# Fitting a nanobody to a bacterial YbjN domain-containing protein

A tryptophan on a loop marks one part of this site on a bacterial YbjN domain-containing protein. Much of the rest is helical, mixing acidic and hydrophobic side chains. The binder is a nanobody, with recognition loops CDR1, CDR2 and CDR3.

Target sequence: MSDMDLFDDISNPLDSVEEVLHGNEWVYDRPTDSEIIVQASSQRSHYRMTFLWQEEYGAMQFFCEMDEIIPKKRMDMAGRTLRKINERLWLGHFDLPAEARTPVFRYTCLFRGAQTSGIEHVEDIVEIAMAECERFHNVFALLATAPSLTDDIIDLVMTDHGGAA

Starting nanobody: QVQLQESGGGLVQAGGSLRLSCAASGRTFDLIRVGWFRQAPGKEREFVAAVSWWLTSKYNADSVKGRFTISRDNAKNTVSLQMNSLKPEDTAVYYCAARPAGEPSLSEYGYWGQGTQVTVSS

Computed backbone of the complex, before any changes:
Amino acid sequence: MSDMDLFDDISNPLDSVEEVLHGNEWVYDRPTDSEIIVQASSQRSHYRMTFLWQEEYGAMQFFCEMDEIIPKKRMDMAGRTLRKINERLWLGHFDLPAEARTPVFRYTCLFRGAQTSGIEHVEDIVEIAMAECERFHNVFALLATAPSLTDDIIDLVMTDHGGAA
Amino acid sequence: QVQLQESGGGLVQAGGSLRLSCAASGRTFDLIRVGWFRQAPGKEREFVAAVSWWLTSKYNADSVKGRFTISRDNAKNTVSLQMNSLKPEDTAVYYCAARPAGEPSLSEYGYWGQGTQVTVSS
């Protein structure tokens, strides 16, 4: 048996994802062996999470879509805002795809060479994604729906002083 | 930011029970974990227990497993620590602590309460 056979048997991390989601009674669907779709909610917002298992690469991609659509006229402002938000993150990043214009938190992890991907790893991803999306919720909501908006107003909302007062 | 307020400390006989409570207020929506630490006189502060803010996951130090139970009430933004079968070595000031998402290390708790004294007499 070759050393390649030992690395070809990476267990599917989506099984751990499903265990976490089921144990927390979150609403999810697993349409394929390689995809889990989650409806997550807080008191303030709804999110659509996606876990994709890329078996060929030994990689799991995670996406958490915000419940906002950024108007085309605000995409340049949103880009400047994303840069500022992403400087404050230690894991993952927010992206803003040009077609959908829906802000999305992204994180991709590689398991090639890794010994384990367990419940705690999945819990960390979900916890961080929820917290970061909640942390910046009001910023994205302003970008999406405020009748008038400036970079200065966004900067105030992003401060610890709560600029929105 | 986030303010943490402990309650429920006091004096109890060995083998007895106490329930600590921690009320969180302020910007609680970016927390990832809330838990308890304790510090006995002349000793370093040590981890006791924590619970995930968004999931049901719980974490306990080996020294308190089976005796202490942590729980969270999302409606009231409170985290409680049920302490059973108390021993004199559990005597310490107990601190509520919270870890926000923006910390560079997952082990860093950035918000702390003032502490509540627990004294277990023999």

Each mutation's effect is inferred from a predicted complex, so structures and outcomes alike are computed, not measured. Every step mutates the running best, which is initially the starting nanobody. Numbering is sequential along each chain and follows no antibody scheme.

## 1. Positions 27 and 59

Do lysine in place of Arg27 and asparagine in place of Tyr59 improve predicted binding? No, the pair is roughly neutral and is not kept.

In CDR1, arginine's salt bridge with target Asp160 becomes a hydrogen bond from lysine to that residue's backbone, perhaps a fair exchange. In CDR2, Tyr59 only grazes the target, so asparagine gives up little by losing touch.

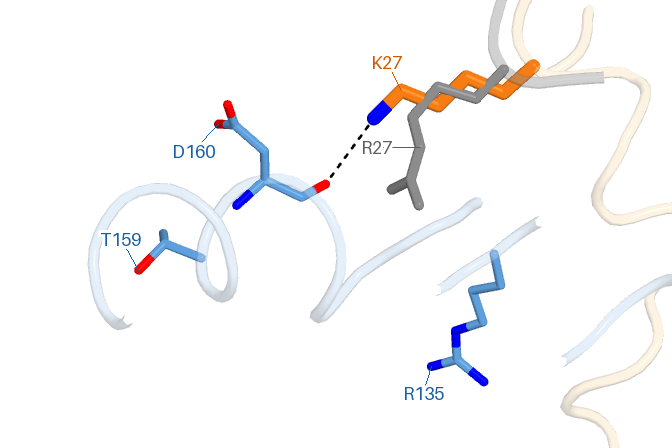
Lysine in place of Arg27 near target Thr159 and Asp160, with the old side chain gray, the new one orange and target residues blue. Only one of the repeated predictions is pictured each time, with dashes for its possible hydrogen bonds; the discussion ignores those that don't recur across predictions.

## 2. Positions 32 and 102

Is the variant with threonine in place of Ile32 and serine in place of Gly102 a predicted downgrade? No, it is a large upgrade and becomes the running best.

In CDR1, Ile32 rests against target Glu127, while threonine also reaches Ile128. In CDR3, serine skims the target as glycine does. Elsewhere, binder Leu55, Ser57 and Pro104 gain contacts with target Val20, Asn24 and Trp90, respectively. A smaller, polar residue may sit better beside the acidic Glu127, but neither mutation can be credited alone.

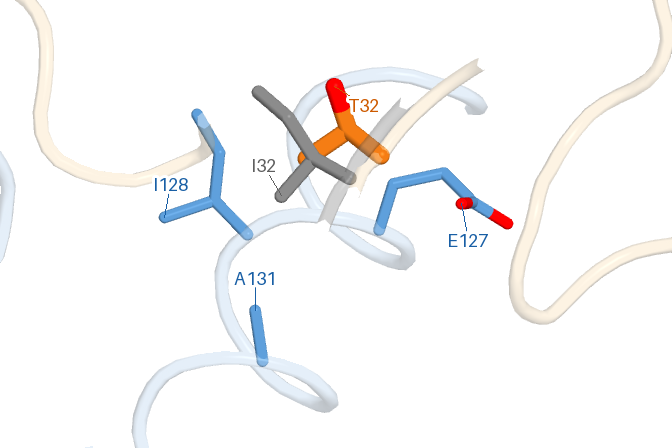
Threonine in place of Ile32, with target Glu127, Ile128 and Ala131.

## 3. Positions 29 and 59

How do glycine in place of Phe29 and isoleucine in place of Tyr59 alter recognition of the target? Predicted recognition is about the same, and the running best stays.

Glycine gives up the ring's contacts with target Glu134, Arg135 and Ala164, and isoleucine cannot make the hydrogen bond that Tyr59 now offers target Glu123. Binder Arg27 and Asp30 pick up contacts with target Arg135, which may compensate.

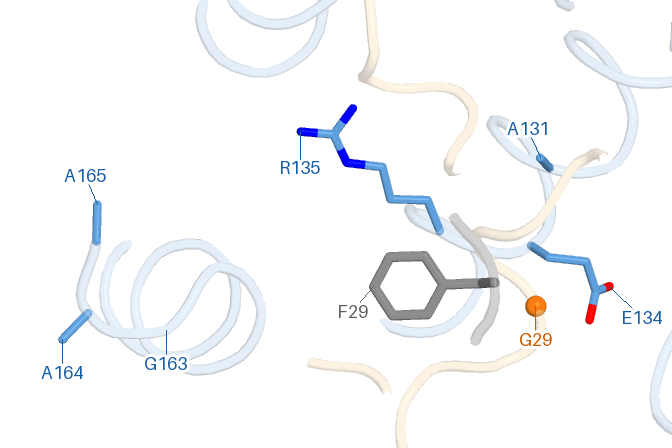
Glycine in place of Phe29, with target Glu134, Arg135 and Ala164.

## 4. Positions 32 and 56

Do phenylalanine in place of Thr32 and valine in place of Thr56 give the target a stronger partner? No, the prediction is a far weaker one, and both are dropped.

In the running best, Thr32 lies against target Glu127 and Ile128, and Thr56 hydrogen-bonds to target Asn24. The variant cannot be placed reliably, so its contacts are unknown. The ring may crowd the helix, and valine lacks threonine's hydrogen-bonding hydroxyl.

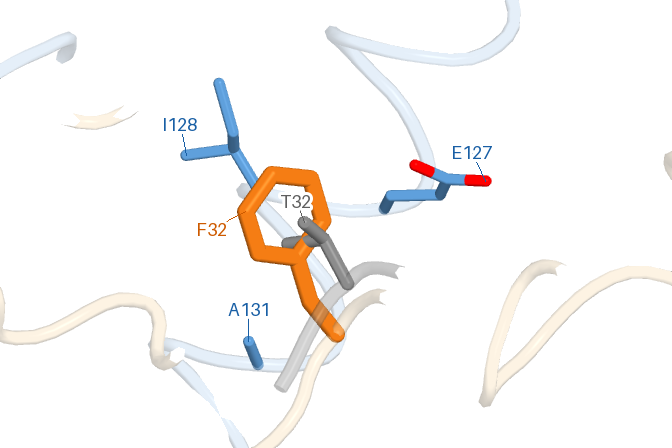
Phenylalanine in place of Thr32, with target Glu127, Ile128 and Ala131.

## 5. Positions 26 and 104

Do leucine in place of Gly26 and leucine in place of Pro104 tighten or loosen the modelled complex? They loosen it greatly and are discarded.

Binder position 26 has no lasting contact either way, and Leu104 meets target Trp90 as proline does. The losses are in CDR2, where Trp54 leaves target Ala131 and Ser57 loses a hydrogen bond to target Asn24. Local contacts do not explain the result, though replacing flexible glycine or rigid proline could reshape a loop.

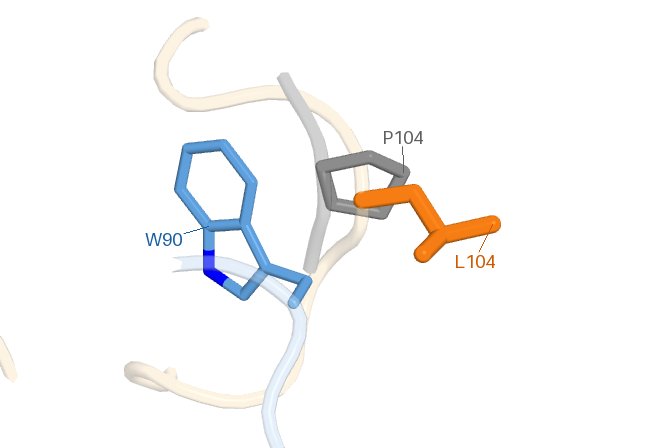
Leucine in place of Pro104, with target Trp90.

## 6. Positions 54 and 102

With serine in place of Trp54 and glycine in place of Ser102, is predicted binding increased, decreased or unchanged? It is sharply decreased, so the running best stands.

Trp54 in CDR2 spreads across target Glu127, Met130, Ala131 and Glu134, whereas serine reaches only Met130. The loop's backbone hydrogen bonds to Glu127 also disappear. Gly102 gains a backbone hydrogen bond to target Glu132, apparently too little to offset the missing ring.

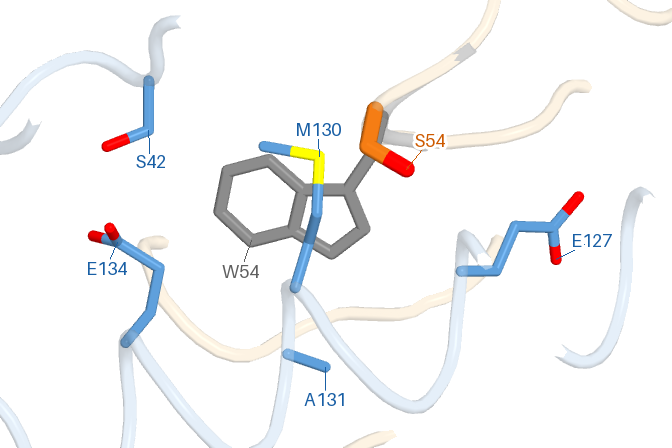
Serine in place of Trp54, with target Glu127, Met130, Ala131 and Glu134.

## 7. Positions 103 and 104

Do leucine in place of Glu103 and valine in place of Pro104 improve predicted binding? No, they make it worse and are left behind.

Glu103's backbone hydrogen bond with target Trp90 gives way to a glancing touch, while valine preserves proline's contact with that tryptophan. Since leucine has the same backbone atoms as glutamate, the lost bond suggests a shift in CDR3.

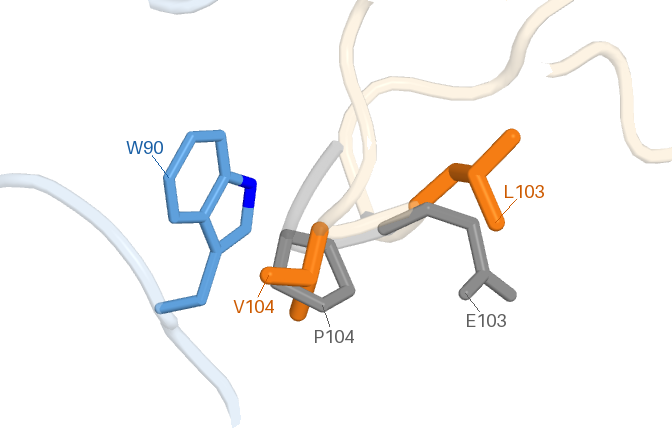
Leucine in place of Glu103 and valine in place of Pro104, with target Trp90.

## 8. Positions 54 and 103

Is the variant with serine in place of Trp54 and aspartate in place of Glu103 a predicted downgrade? Yes, a large one, and it is set aside.

Aspartate preserves both the negative charge and the backbone hydrogen bond to target Trp90. Serine again touches only target Met130, and CDR2 again loses its backbone bonds to target Glu127. This repetition makes the missing ring the likelier cause.

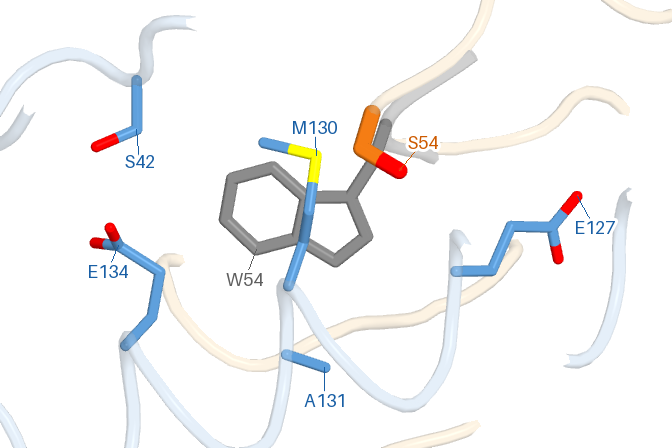
Serine in place of Trp54, with target Ser42, Glu127, Met130 and Glu134.

## 9. Positions 27 and 57

How do leucine in place of Arg27 and tyrosine in place of Ser57 alter recognition? Predicted recognition worsens greatly, and neither is kept.

Leucine touches target His161 but forfeits arginine's salt bridge and hydrogen bond to Asp160. Tyrosine leans on target Glu123 without serine's hydrogen bonds to it and to Asn24. Both trade polar bonds for simple contact, probably a poor exchange on so charged a surface.

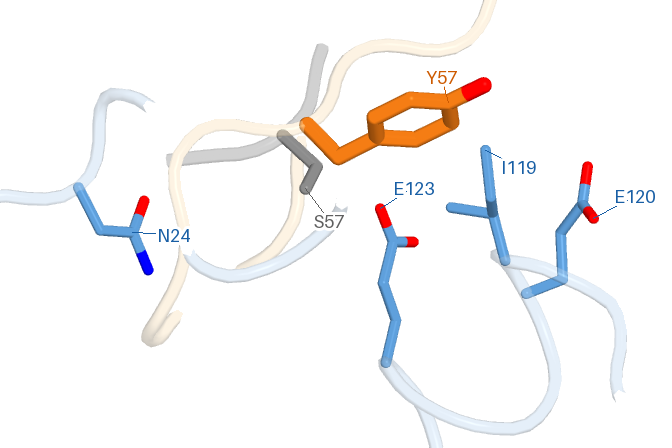
Tyrosine in place of Ser57, with target Asn24 and Glu123.

## 10. Positions 57 and 102

Does glycine in place of both Ser57 and Ser102 give the target a stronger partner? No, a weaker one is predicted, and the running best remains.

Gly57 loses the hydrogen bonds to target Asn24 and Glu123. Gly102 gains backbone bonds to target Trp90 and Glu132, although binder Glu103 loses its own to Trp90. Together with step 9, this suggests that Ser57's hydroxyl is useful, though neither step isolates it.

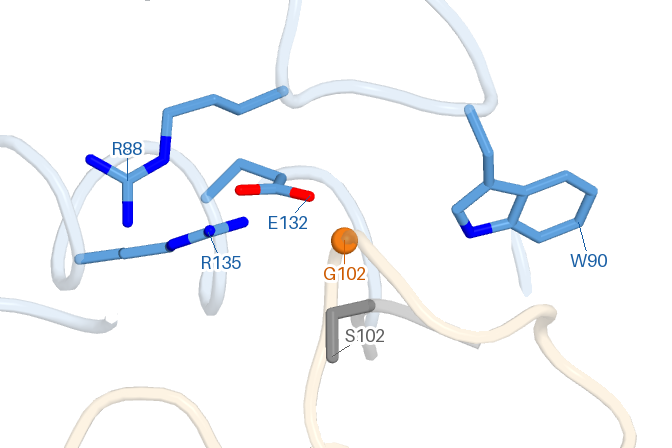
Glycine in place of Ser102, with target Trp90, Glu132 and Arg135.

## 11. Positions 29 and 54

Do leucine in place of Phe29 and phenylalanine in place of Trp54 tighten or loosen the modelled complex? Neither; it fares about the same, and the pair is not adopted.

Leu29 makes no steady contact, but Phe54 still covers target Met130, Ala131 and Glu134. CDR2's backbone bonds to target Glu127 go, while binder Arg33 gains salt bridges to target Glu123 and Glu127. Serine at position 54 loses those backbone bonds too, so the ring's coverage seems to be the important difference.

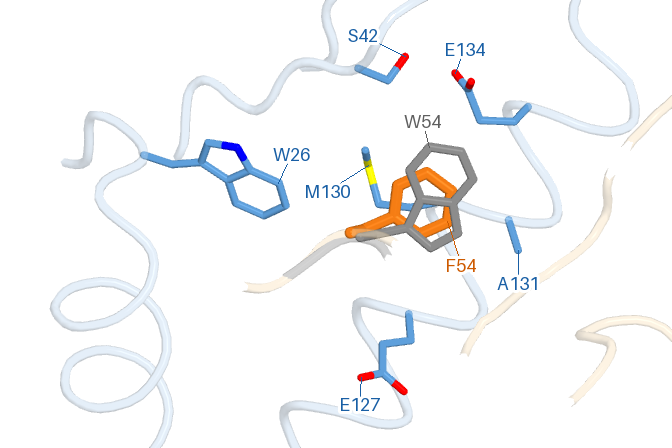
Phenylalanine in place of Trp54, with target Met130, Ala131 and Glu134.

## 12. Positions 29 and 30

With glutamate in place of Phe29 and glycine in place of Asp30, is predicted binding increased, decreased or unchanged? It is increased, and this variant becomes the running best.

Of phenylalanine's contacts, glutamate keeps only target Glu134, an unlikely attraction given their like charges. Gly30 brushes target Ala131, where aspartate has no stable contact. Target Glu127 loses backbone bonds from CDR2 but gains a salt bridge from binder Arg33 and a hydrogen bond from binder Ser52. The benefit may come from the loops resettling, but the contacts leave the cause uncertain.

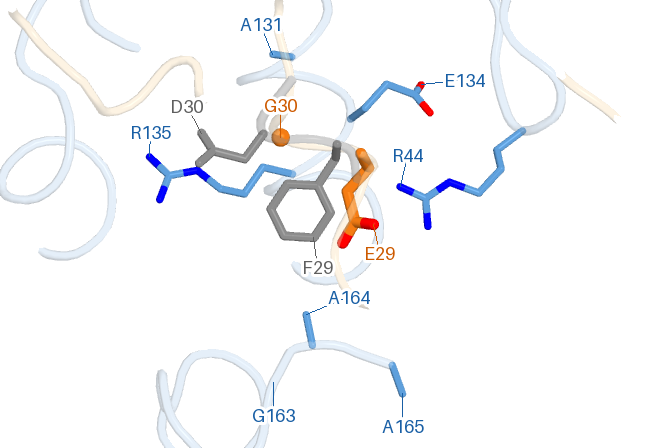
Glutamate in place of Phe29 and glycine in place of Asp30, with target Arg44, Ala131, Glu134 and Arg135.

## 13. Positions 54 and 103

Do phenylalanine in place of Trp54 and asparagine in place of Glu103 improve predicted binding? No, they are roughly neutral and are not carried forward.

Phenylalanine exchanges contact with target Glu127 for Ser42 and retains Met130, Ala131 and Glu134, so a smaller ring again appears sufficient. Glu103 only grazes target Trp90 in this running best, and asparagine does likewise.

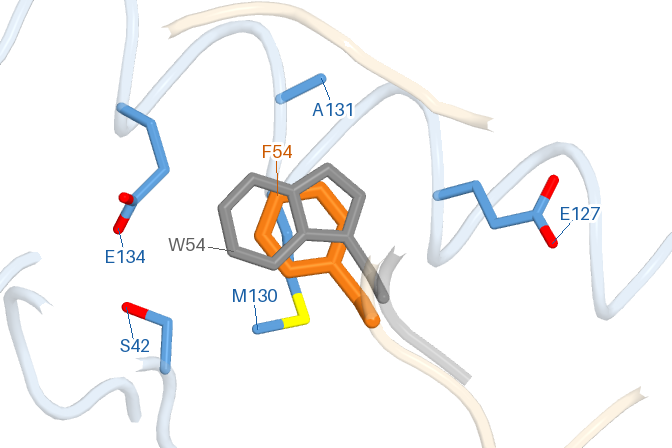
Phenylalanine in place of Trp54, with target Ser42, Met130, Ala131 and Glu134.

## 14. Positions 29 and 32

Is the variant with phenylalanine in place of Glu29 and isoleucine in place of Thr32 a predicted downgrade? Yes, a large one, so the running best holds.

Both mutations restore starting residues. Phe29 adds contact with target Arg44, but Ile32 loses target Ile128, and binder Arg33, Trp54 and Leu55 each lose some contact with the same helix. Given step 2 and the tolerance seen at position 29, isoleucine is the likelier cause, though it is not tested alone.

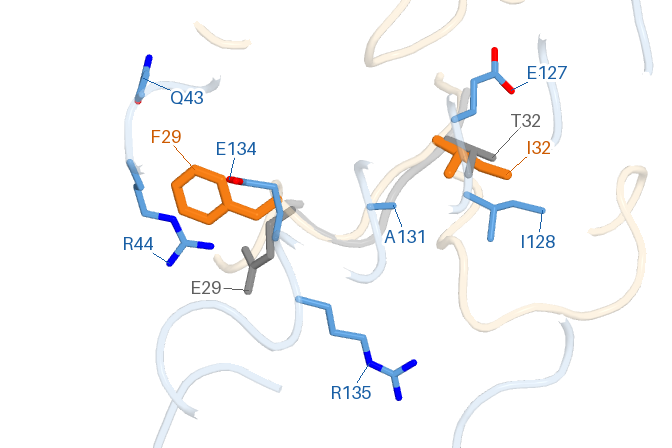
Phenylalanine in place of Glu29 and isoleucine in place of Thr32, with target Arg44, Glu127, Ile128 and Glu134.

## 15. Positions 54 and 99

How do serine in place of Trp54 and glutamine in place of Arg99 alter recognition? Predicted recognition is far worse, and both are rejected.

Serine once more reaches only target Met130. In CDR3, uncharged glutamine loses arginine's salt bridges to target Asp124 and Glu127. That is plausibly costly, but the other Ser54 variants fare badly even with Arg99 present, so its share is unclear.

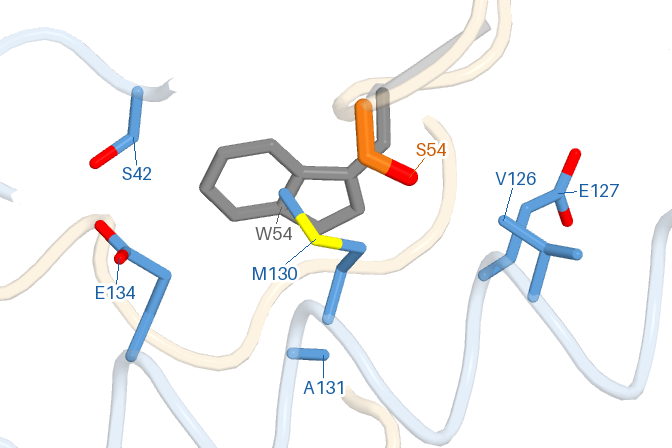
Serine in place of Trp54, with target Val126, Glu127, Met130 and Ala131.

## 16. Positions 56 and 103

Do serine in place of Thr56 and asparagine in place of Glu103 give the target a stronger partner? No, a roughly equivalent one is predicted, and the running best stays.

Serine keeps the backbone hydrogen bond to target Asn24 but loses threonine's additional bond, which therefore looks dispensable. Asparagine, like glutamate, only skims target Trp90.

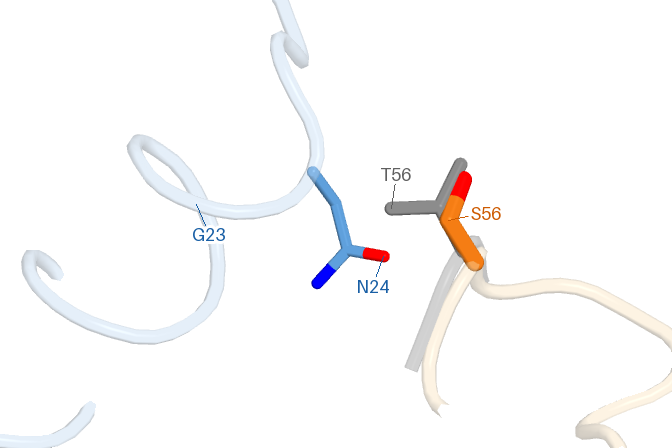
Serine in place of Thr56, with target Gly23 and Asn24.

## Which design is best overall?

The design from step 12 is predicted to bind far better than the start, and its interface is modelled with confidence. It carries Glu29, Gly30, Thr32 and Ser102.

Final nanobody: QVQLQESGGGLVQAGGSLRLSCAASGRTEGLTRVGWFRQAPGKEREFVAAVSWWLTSKYNADSVKGRFTISRDNAKNTVSLQMNSLKPEDTAVYYCAARPASEPSLSEYGYWGQGTQVTVSS

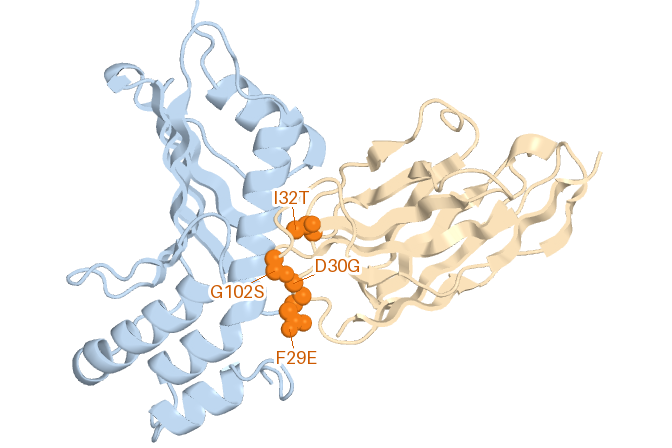
The whole final complex, with the target pale blue, the binder pale orange and side chains that differ from the start as orange spheres.

## What does this target want from a binder?

The predictions favor an aromatic ring, tryptophan or phenylalanine, at binder position 54, covering target Met130, Ala131 and Glu134. They also favor small hydroxyl-bearing residues: Thr32 against target Glu127 and Ile128, Ser57 bonding to target Glu123, and threonine or serine at 56 beside target Asn24.

In the best model, binder Arg33 and Arg99 pair with target Asp124 and Glu127, binder Leu55 nestles against target Trp26 and Val126, and binder Ala101, Pro104 and Leu106 engage target Trp90. None of these is tested alone. Binder position 29 accepts varied side chains, with glutamate favored alongside Gly30, and position 103 accepts asparagine.

Because the mutations come in pairs, the warnings are inferences. The predictions disfavor serine at 54, larger hydrophobic residues at 32, loss of the hydrogen bonds at 57, and aliphatic replacements for Pro104, even when they still touch the target's loop tryptophan.